# Fitting an antibody Fv to an acidic surface with aromatic patches

This site on a Streptomyces DUF6881 domain-containing protein poses a mixed chemical problem. Its many carboxylates need water or polar partners, the aromatic side chains among them offer nonpolar surface, and a glycine-rich loop presents little besides backbone. An antibody Fv has to accommodate all three at once.

Target sequence: MRYWKVRWHHEFAEEPIAIYSEIGPDDYETRRVEEFGDGRLGWADQDREHGGTSLAYTEFGDIEEVREQPEFSALVITEREFDAVWRRAVESS

Starting Fv: VH: QVQLVQSGAEVKKPGASVKVSCKAFGYTSTFYGAHWVRQAPGQGLEWVGWIDITRGKTNYAQKFQGRVTMTRDTSISTAYMELSRLRSDDTAVYYCARTRWTSNRFQIWGQGTMVTVSS VL: DIQMTQSPSSVSASVGDRVTIACRASESRRLRLNWYQQRPGKAPQLLIYAASYLYSGVPSRFSGSGSGTDFTLTINSLQPEDFATYYCQQSLRLPFTFGGGTKLEIK

This is the structural model for those sequences.
């Protein structure tokens, strides 16, 4: 399992400003939390969706490919860091 | 404001190839997935394939494998679809549509390109 | 590939009516489902994503629901501009697939 946090620098009210991803061994996302500018959280897993958030439809690939894009700032995070935001998202729904 | 503008209508003979372009205008840096969807006259929507604009990775519907090639030129914000060995049942409007890296929905569609294949 | 079966293929209705359109997936797992509206001669437009979320600018008379393999689009108090063809689309994994469409006609 790999865990990413991607900050998306933009001015759109409808789009997330941070995307947290749990990525499985097959390189597909298995859980996601999206944070919006007003602080609300959307989330998804393989069975459930909340807040308009859906899992990615393709493999994630290399984090360096995301870092090459100027509107994104990407970090590798720990399982503990991901689980903290996941619990907050699920509990707030 | 994002807009997708496609190349003009084409008339082709069976056995020929067609290459349709789809140029993106406006705030386009976040729309990394270019999908192609076709619609034969009076028929429904049919997914043809996808290209990752950043990497050039592709995925094609099985029925088009070996006949379709999708490419892009990032310097001019343009995606291409080339369909070869055309048949009369390839007559359709071909749409491009874009997704963001972070989403799986077609928020932005091109106007469509009519491709007519007739002898 | 996930097949999408959409019903009915057409429906006649009057302004002010309530209309429901069904979409069924060939697999028994939770899908990421979108709905599109296509007016004659125009490209499709997104109405609903993630089964039940209205896209920006879509009137509140549109709603989506469903889970598992069975989904519905509902239009309350039909308006003249709603006479169009509607498509469901699964967006879980490539290849994306569409339902066969439902043509909504004025009675």
């Amino acid at each position: 399992m790999r865990y990413w946090k991607v900050r998306w620098h933009h001015e759109f009210a409808e789009e997330p400003i941070a995307i947290y991803s749990e990525i499985g061994p097959d390189d597909y996302e298995t859980r996601r939390v999206e944070e919006f500018g007003d602080g609300r959280l959307g989330w998804a897993d393989q069975d459930r969706e909340h807040g308009g958030t859906s899992l990615a439809y393709t493999e994630f690939g290399d984090i360096e490919e995301v870092r090459e894009q100027p509107e994104f700032s990407a970090l590798v995070i720990t399982e503990r860091e991901f689980d903290a935001v996941w619990r907050r998202a699920v509990e707030s729904s | 404001q994002v807009q997708l503008v496609q190349s003009g209508a084409e008339v082709k003979k069976p056995g020929a190839s067609v290459k349709v372009s789809c140029k993106a205008f406006g705030y386009t840096s976040t729309f990394y997935g270019a999908h192609w969807v076709r619609q034969a006259p009076g028929q429904g929507l049919e997914w043809v394939g996808w290209i990752d604009i950043t990497r050039g990775k592709t995925n094609y519907a099985q029925k088009f494998q070996g006949r379709v090639t999708m490419t892009r030129d990032t310097s001019i914000s343009t995606a291409y679809m080339e369909l070869s060995r055309l048949r009369s049942d390839d007559t359709a409007v071909y749409y491009c549509a874009r997704t963001r890296w972070t989403s799986n929905r077609f928020q932005i569609w091109g106007q469509g390109t009519m491709v007519t294949v007739s002898s | 590939d996930i097949q999408m079966t959409q019903s009915p293929s057409s429906v006649s209705a009057s302004v002010g009516d309530r209309v429901t359109i069904a979409c069924r997936a060939s697999e028994s797992r939770r899908l990421r489902l979108n709905w599109y509206q296509q007016r004659p001669g125009k490209a499709p437009q997104l109405l609903i994503y993630a089964a039940s979320y209205l896209y920006s600018g879509v009137p509140s008379r549109f709603s989506g629901s469903g889970s598992g393999t069975d989904f519905t689009l509902t239009i309350n108090s039909l308006q003249p501009e709603d006479f169009a063809t509607y498509y469901c689309q699964q967006s879980l994994r490539l290849p994306f697939t569409f339902g066969g469409g439902t043509k909504l006609e004025i009675k």

All structures and binding outcomes here are computed, and none has been checked by experiment. Binder residues carry HC (heavy chain) or LC (light chain), and unprefixed residues belong to the target. Numbering runs sequentially along each chain. Each design is made from, and compared with, the best so far, called the reference.

## 1. HC F31L

Predicted binding by the HC F31L variant resembles that of the starting Fv, which remains the reference. Neither side chain makes a lasting target contact from this CDR-H1 position. Neighbouring HC Y32 lets go of Q69 and F72 at no apparent cost.

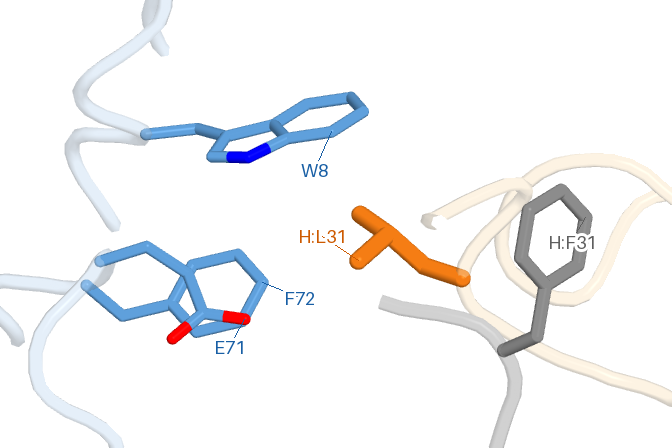
HC F31L near W8, E71 and F72, with the old side chain gray, the new one orange and target residues blue. Throughout, dashed lines are the polar contacts of just the one model drawn; only those that persist from model to model count as bonds in the text.

## 2. HC S29Y

Once HC S29Y is introduced, the modelled Fv is neither a tighter nor a weaker binder, so serine stays. This CDR-H1 serine hydrogen-bonds to E71, which tyrosine only grazes. New packing between HC T99 and Y57 may offset the loss.

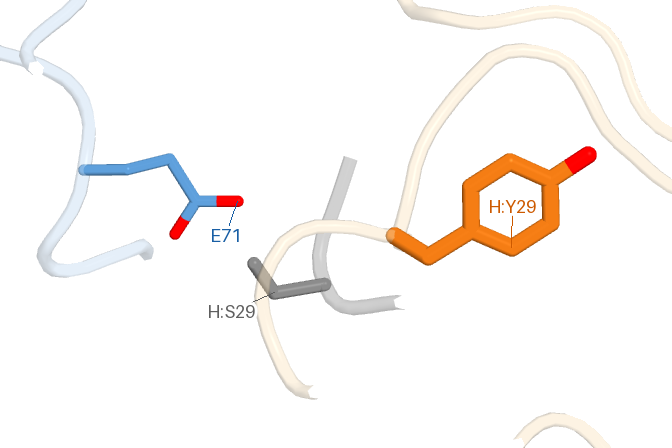
HC S29Y beside target E71.

## 3. HC S103M

Carrying HC S103M, the Fv improves in predicted binding and becomes the reference. In CDR-H3, a serine that hardly reaches Y57 gives way to a methionine resting against P16. Nearby, E15 gains a salt bridge from HC R105 and a hydrogen bond from HC Q107, so the benefit may come from the surrounding loop as much as from methionine itself.

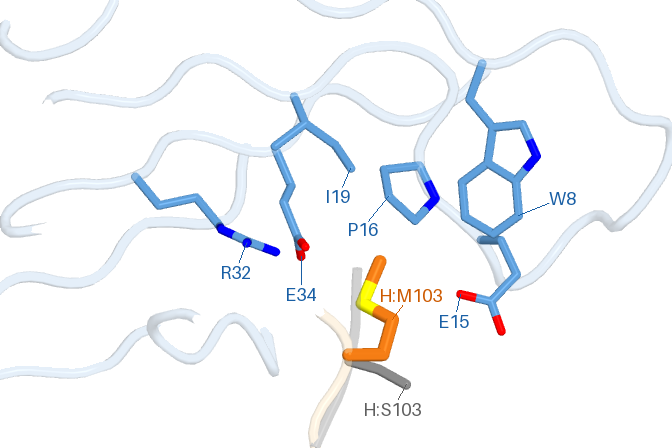
HC S103M among target W8, E15, P16, I19, R32 and E34.

## 4. LC A50K

Computed binding by the LC A50K variant trails far behind the reference, and the substitution is dropped. The CDR-L2 alanine sits against G52, whereas lysine forms a salt bridge with E49. The whole pose shifts, and HC R100 loses W8 and F12. The likely problem is too little room for a long side chain, however suitable its charge.

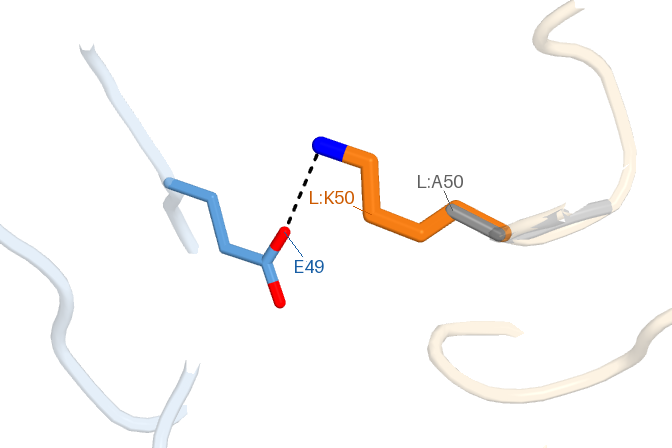
LC A50K and target E49, with the old binder laid onto the new pose.

## 5. LC Y53S

With LC S53 in place of tyrosine (LC Y53S), the Fv becomes a weaker binder in the prediction, so the reference stands. The CDR-L2 tyrosine covers G51 and G52 and hydrogen-bonds to the G51 backbone, while serine holds no contact. Glycines leave the backbone exposed, which probably suits a flat ring.

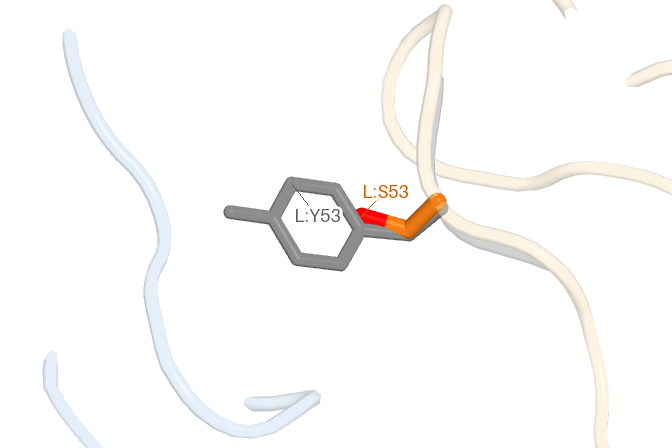
LC Y53S, with the old binder laid onto the new pose and no target residue close enough to draw.

## 6. HC R100F

Bearing HC R100F, the Fv is predicted to bind better and takes over as the reference. Both residues lie against W8, F12 and E15 from CDR-H3, but phenylalanine gives up the salt bridge to E15. HC V2 and HC Y27 also close in on F12. A ring plausibly suits this aromatic patch better, especially with HC R105 already pairing with E15.

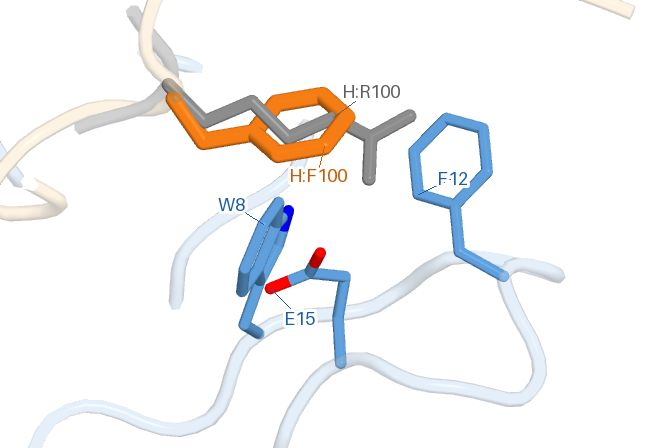
HC R100F against target W8, F12 and E15.

## 7. LC A50H

Expected binding by the LC A50H variant falls short of the reference, so alanine is kept. Histidine replaces alanine's close fit against G52 with a hydrogen bond to that backbone and a contact with S54. As with lysine, extra bulk here seems to cost more than the polar interactions return.

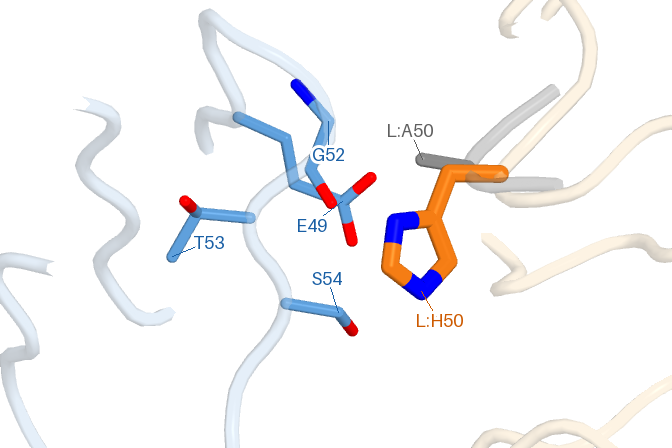
LC A50H near target E49, G52, T53 and S54.

## 8. HC H35V

Once HC H35V is introduced, the modelled Fv becomes a much weaker binder, and the design is set aside. The CDR-H1 histidine both touches Y57 and hydrogen-bonds to it. Valine, shorter and nonpolar, does neither, and HC W50 also loses T58. The position appears to need both reach and polarity.

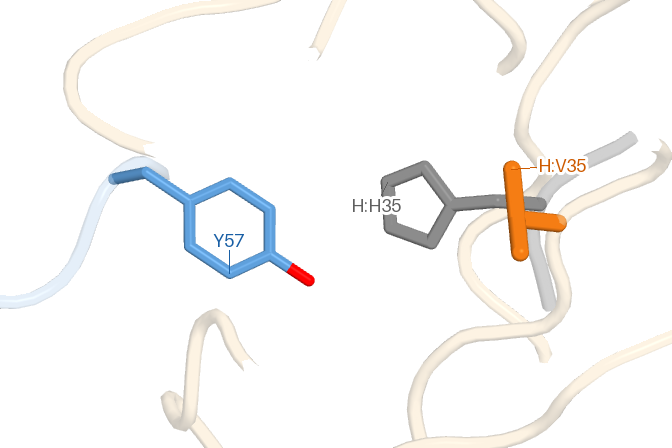
HC H35V beside target Y57.

## 9. HC R105L

Carrying HC R105L, the Fv is severely impaired in predicted binding, so arginine stays. Its salt bridge from CDR-H3 to E15 disappears, and leucine finds no stable partner. With HC position 100 now neutral, E15 is probably left without a countercharge, and new hydrogen bonds to G52 and S54 elsewhere do not compensate.

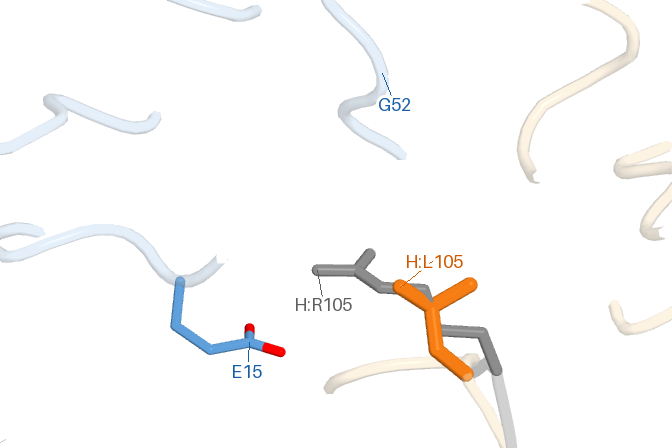
HC R105L with target E15 and G52.

## 10. LC R32N

Predicted binding by the LC R32N variant surpasses that of the reference, which it replaces. The CDR-L1 arginine forms a salt bridge with E49 and leans on S54 and L55. Asparagine sits against E49 and hydrogen-bonds to both E49 and S54, suggesting that a compact amide fits better than a long cation. CDR-H1 contacts also rearrange, with HC T30 engaging E71 and HC Y32 bonding to T58.

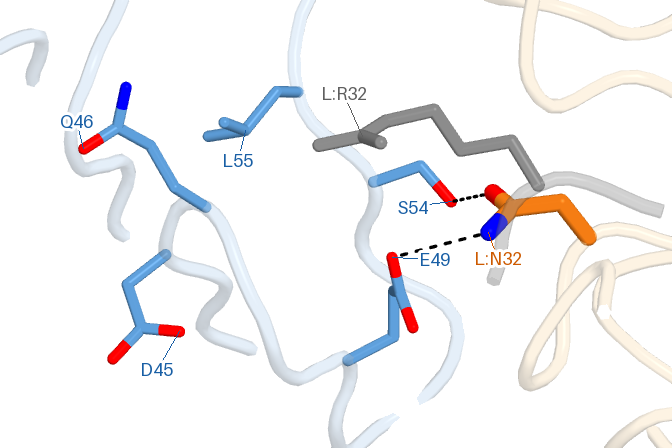
LC R32N among target D45, Q46, E49, S54 and L55.

## 11. LC Y53F

With LC Y53F, the Fv is computed to bind neither more tightly nor more weakly, and the reference holds. Phenylalanine covers G51 and G52 just as tyrosine does. Together with the serine result, this points to the ring as the useful part and the hydroxyl as dispensable.

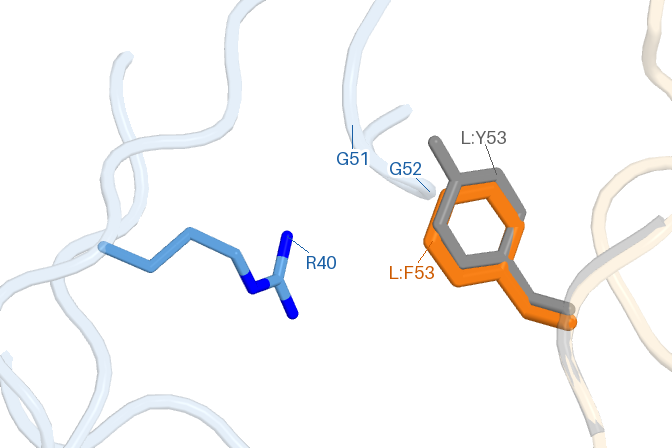
LC Y53F near target R40, G51 and G52.

## 12. HC T99S

Bearing HC T99S, the Fv is essentially unchanged in predicted binding, and threonine is retained. This CDR-H3 threonine nestles against Y57 and hydrogen-bonds to it, while serine only brushes it. Compared with HC H35, it looks like a minor partner for Y57.

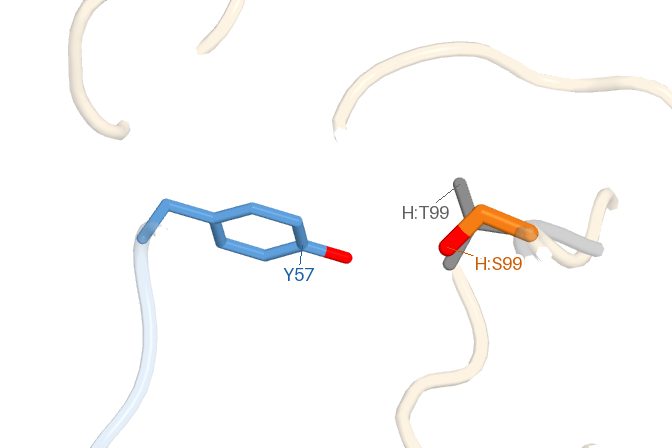
HC T99S beside target Y57.

## 13. LC N32H

Modelled binding by the LC N32H variant trails that of the reference, so asparagine stays. Histidine preserves the packing and hydrogen bond with E49 but loses the bond to S54, which HC N104 picks up. The HC Y32 bond to T58 also goes. Asparagine's advantage may lie in hydrogen-bonding to E49 and S54 together.

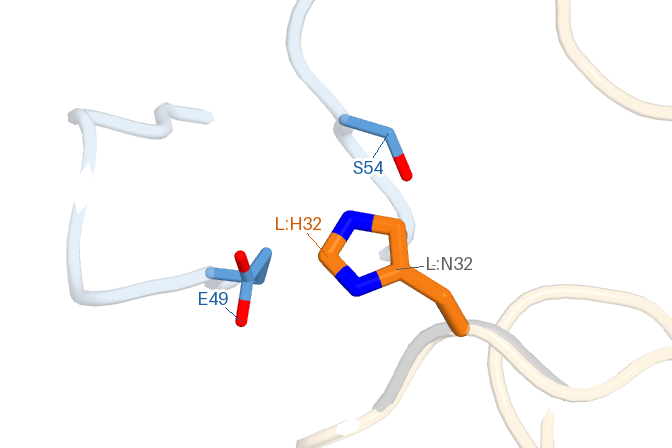
LC N32H with target E49 and S54.

## 14. HC M103S

Once HC M103S restores the starting residue, the Fv is predicted to be neither tighter nor weaker, and methionine remains. The P16 contact is lost, and serine again only skims Y57. The contacts do not fully explain the contrast with design 3, although the E15 interactions gained there now persist without methionine.

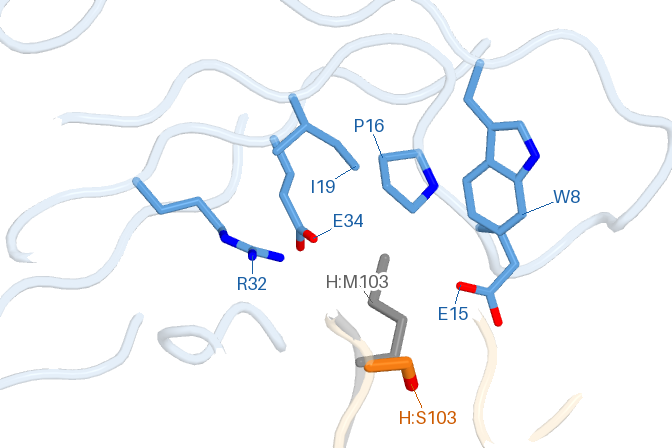
HC M103S among target W8, E15, P16, I19, R32 and E34.

## 15. LC Y49D

Carrying LC Y49D, the Fv is impaired in computed binding, and the substitution is discarded. This framework tyrosine lies against G52, which aspartate scarcely reaches. Lost coverage of the glycine loop and added negative charge near an acidic target could both contribute.

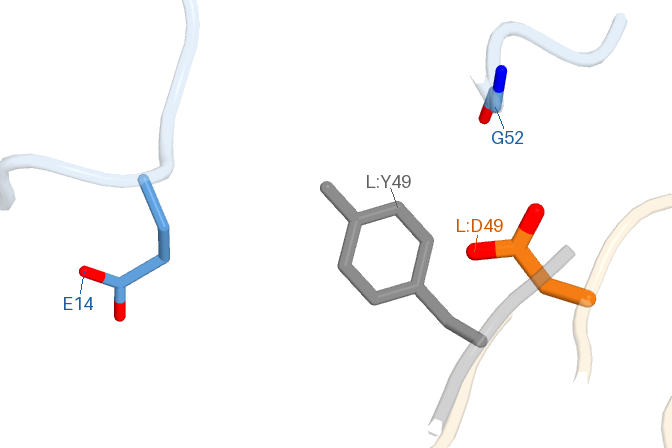
LC Y49D near target E14 and G52.

## 16. HC T30I

Expected binding by the HC T30I variant resembles that of the reference, which stands. The CDR-H1 threonine contacts W8, E71 and F72, with a backbone hydrogen bond to E71. Isoleucine meets Q69 instead, and HC Y27 settles against E71. This loop seems to have several comparable arrangements.

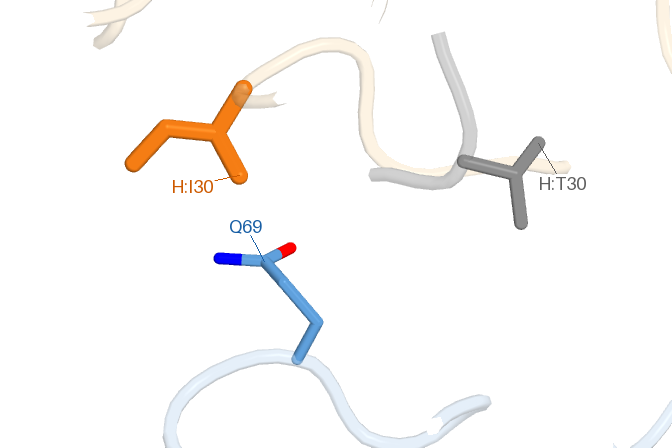
HC T30I and target Q69, with the old binder laid onto the new pose.

## 17. LC F96Y

With LC F96Y, the modelled Fv becomes neither a tighter nor a weaker binder, so phenylalanine is kept. The CDR-L3 ring rests on Y57 before the substitution and makes only glancing contact afterwards. A new hydrogen bond from HC R55 to the F60 backbone may balance this.

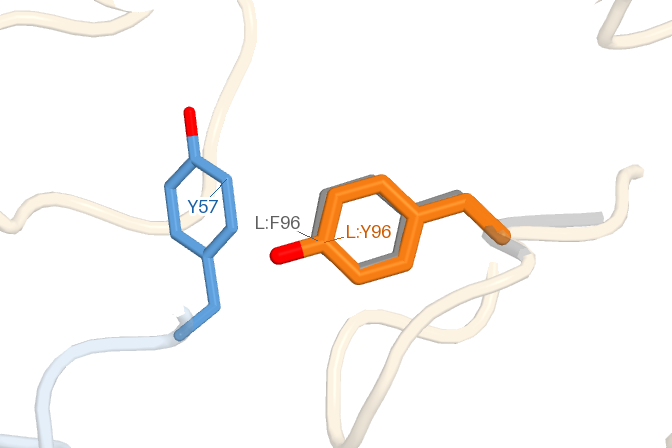
LC F96Y beside target Y57.

## 18. HC Q107H

Bearing HC Q107H, the Fv is about level with the reference in predicted binding, and glutamine stays. Its hydrogen bond from CDR-H3 to E15 is lost, and histidine makes no persistent contact. That bond is probably secondary while HC R105 supplies the salt bridge.

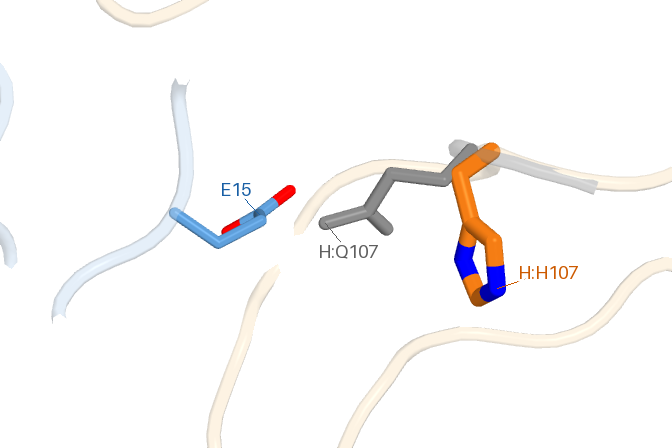
HC Q107H near target E15.

## What the predictions favor at this site

The best design overall is design 10, carrying HC R100F + HC S103M + LC R32N. It is predicted to bind far better than the starting Fv, with a confidently modelled interface.

Final Fv: VH: QVQLVQSGAEVKKPGASVKVSCKAFGYTSTFYGAHWVRQAPGQGLEWVGWIDITRGKTNYAQKFQGRVTMTRDTSISTAYMELSRLRSDDTAVYYCARTFWTMNRFQIWGQGTMVTVSS VL: DIQMTQSPSSVSASVGDRVTIACRASESRRLNLNWYQQRPGKAPQLLIYAASYLYSGVPSRFSGSGSGTDFTLTINSLQPEDFATYYCQQSLRLPFTFGGGTKLEIK

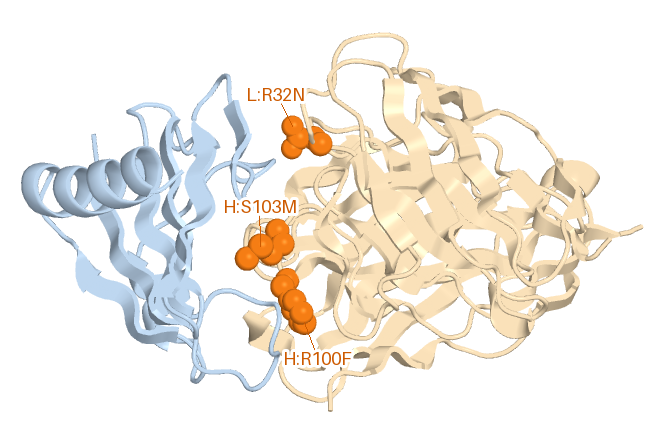
The final complex, with the target pale blue, the binder pale orange and side chains that differ from the start as orange spheres.

On the heavy chain, the predictions favor an aromatic ring at HC 100 against W8 and F12, arginine at HC 105 to pair with E15, and a hydrogen-bonding histidine at HC 35 for Y57. HC W101 covers V6, I19, F60, V66 and F72, while HC R55 and HC K57 pair with E65 and E59, but no design tests these positions. Methionine at HC 103 helps early and appears dispensable in the final background.

On the light chain, they favor a small residue at LC 50 and aromatic rings at LC 49 and LC 53 over the glycine loop, plus a compact amide at LC 32 linking E49 and S54. HC positions 29, 30, 31, 99 and 107 and LC 96 each tolerate the one substitution tried.

The changes to avoid, according to the models, are adding bulk at LC 50, replacing the rings over the glycine loop with small polar or acidic residues, and putting aliphatic residues at HC 35 or HC 105. Although the target is acidic, they favor positive charge only where it fits: arginine is worth keeping at HC 105, while neutral side chains do better at HC 100, LC 32 and LC 50.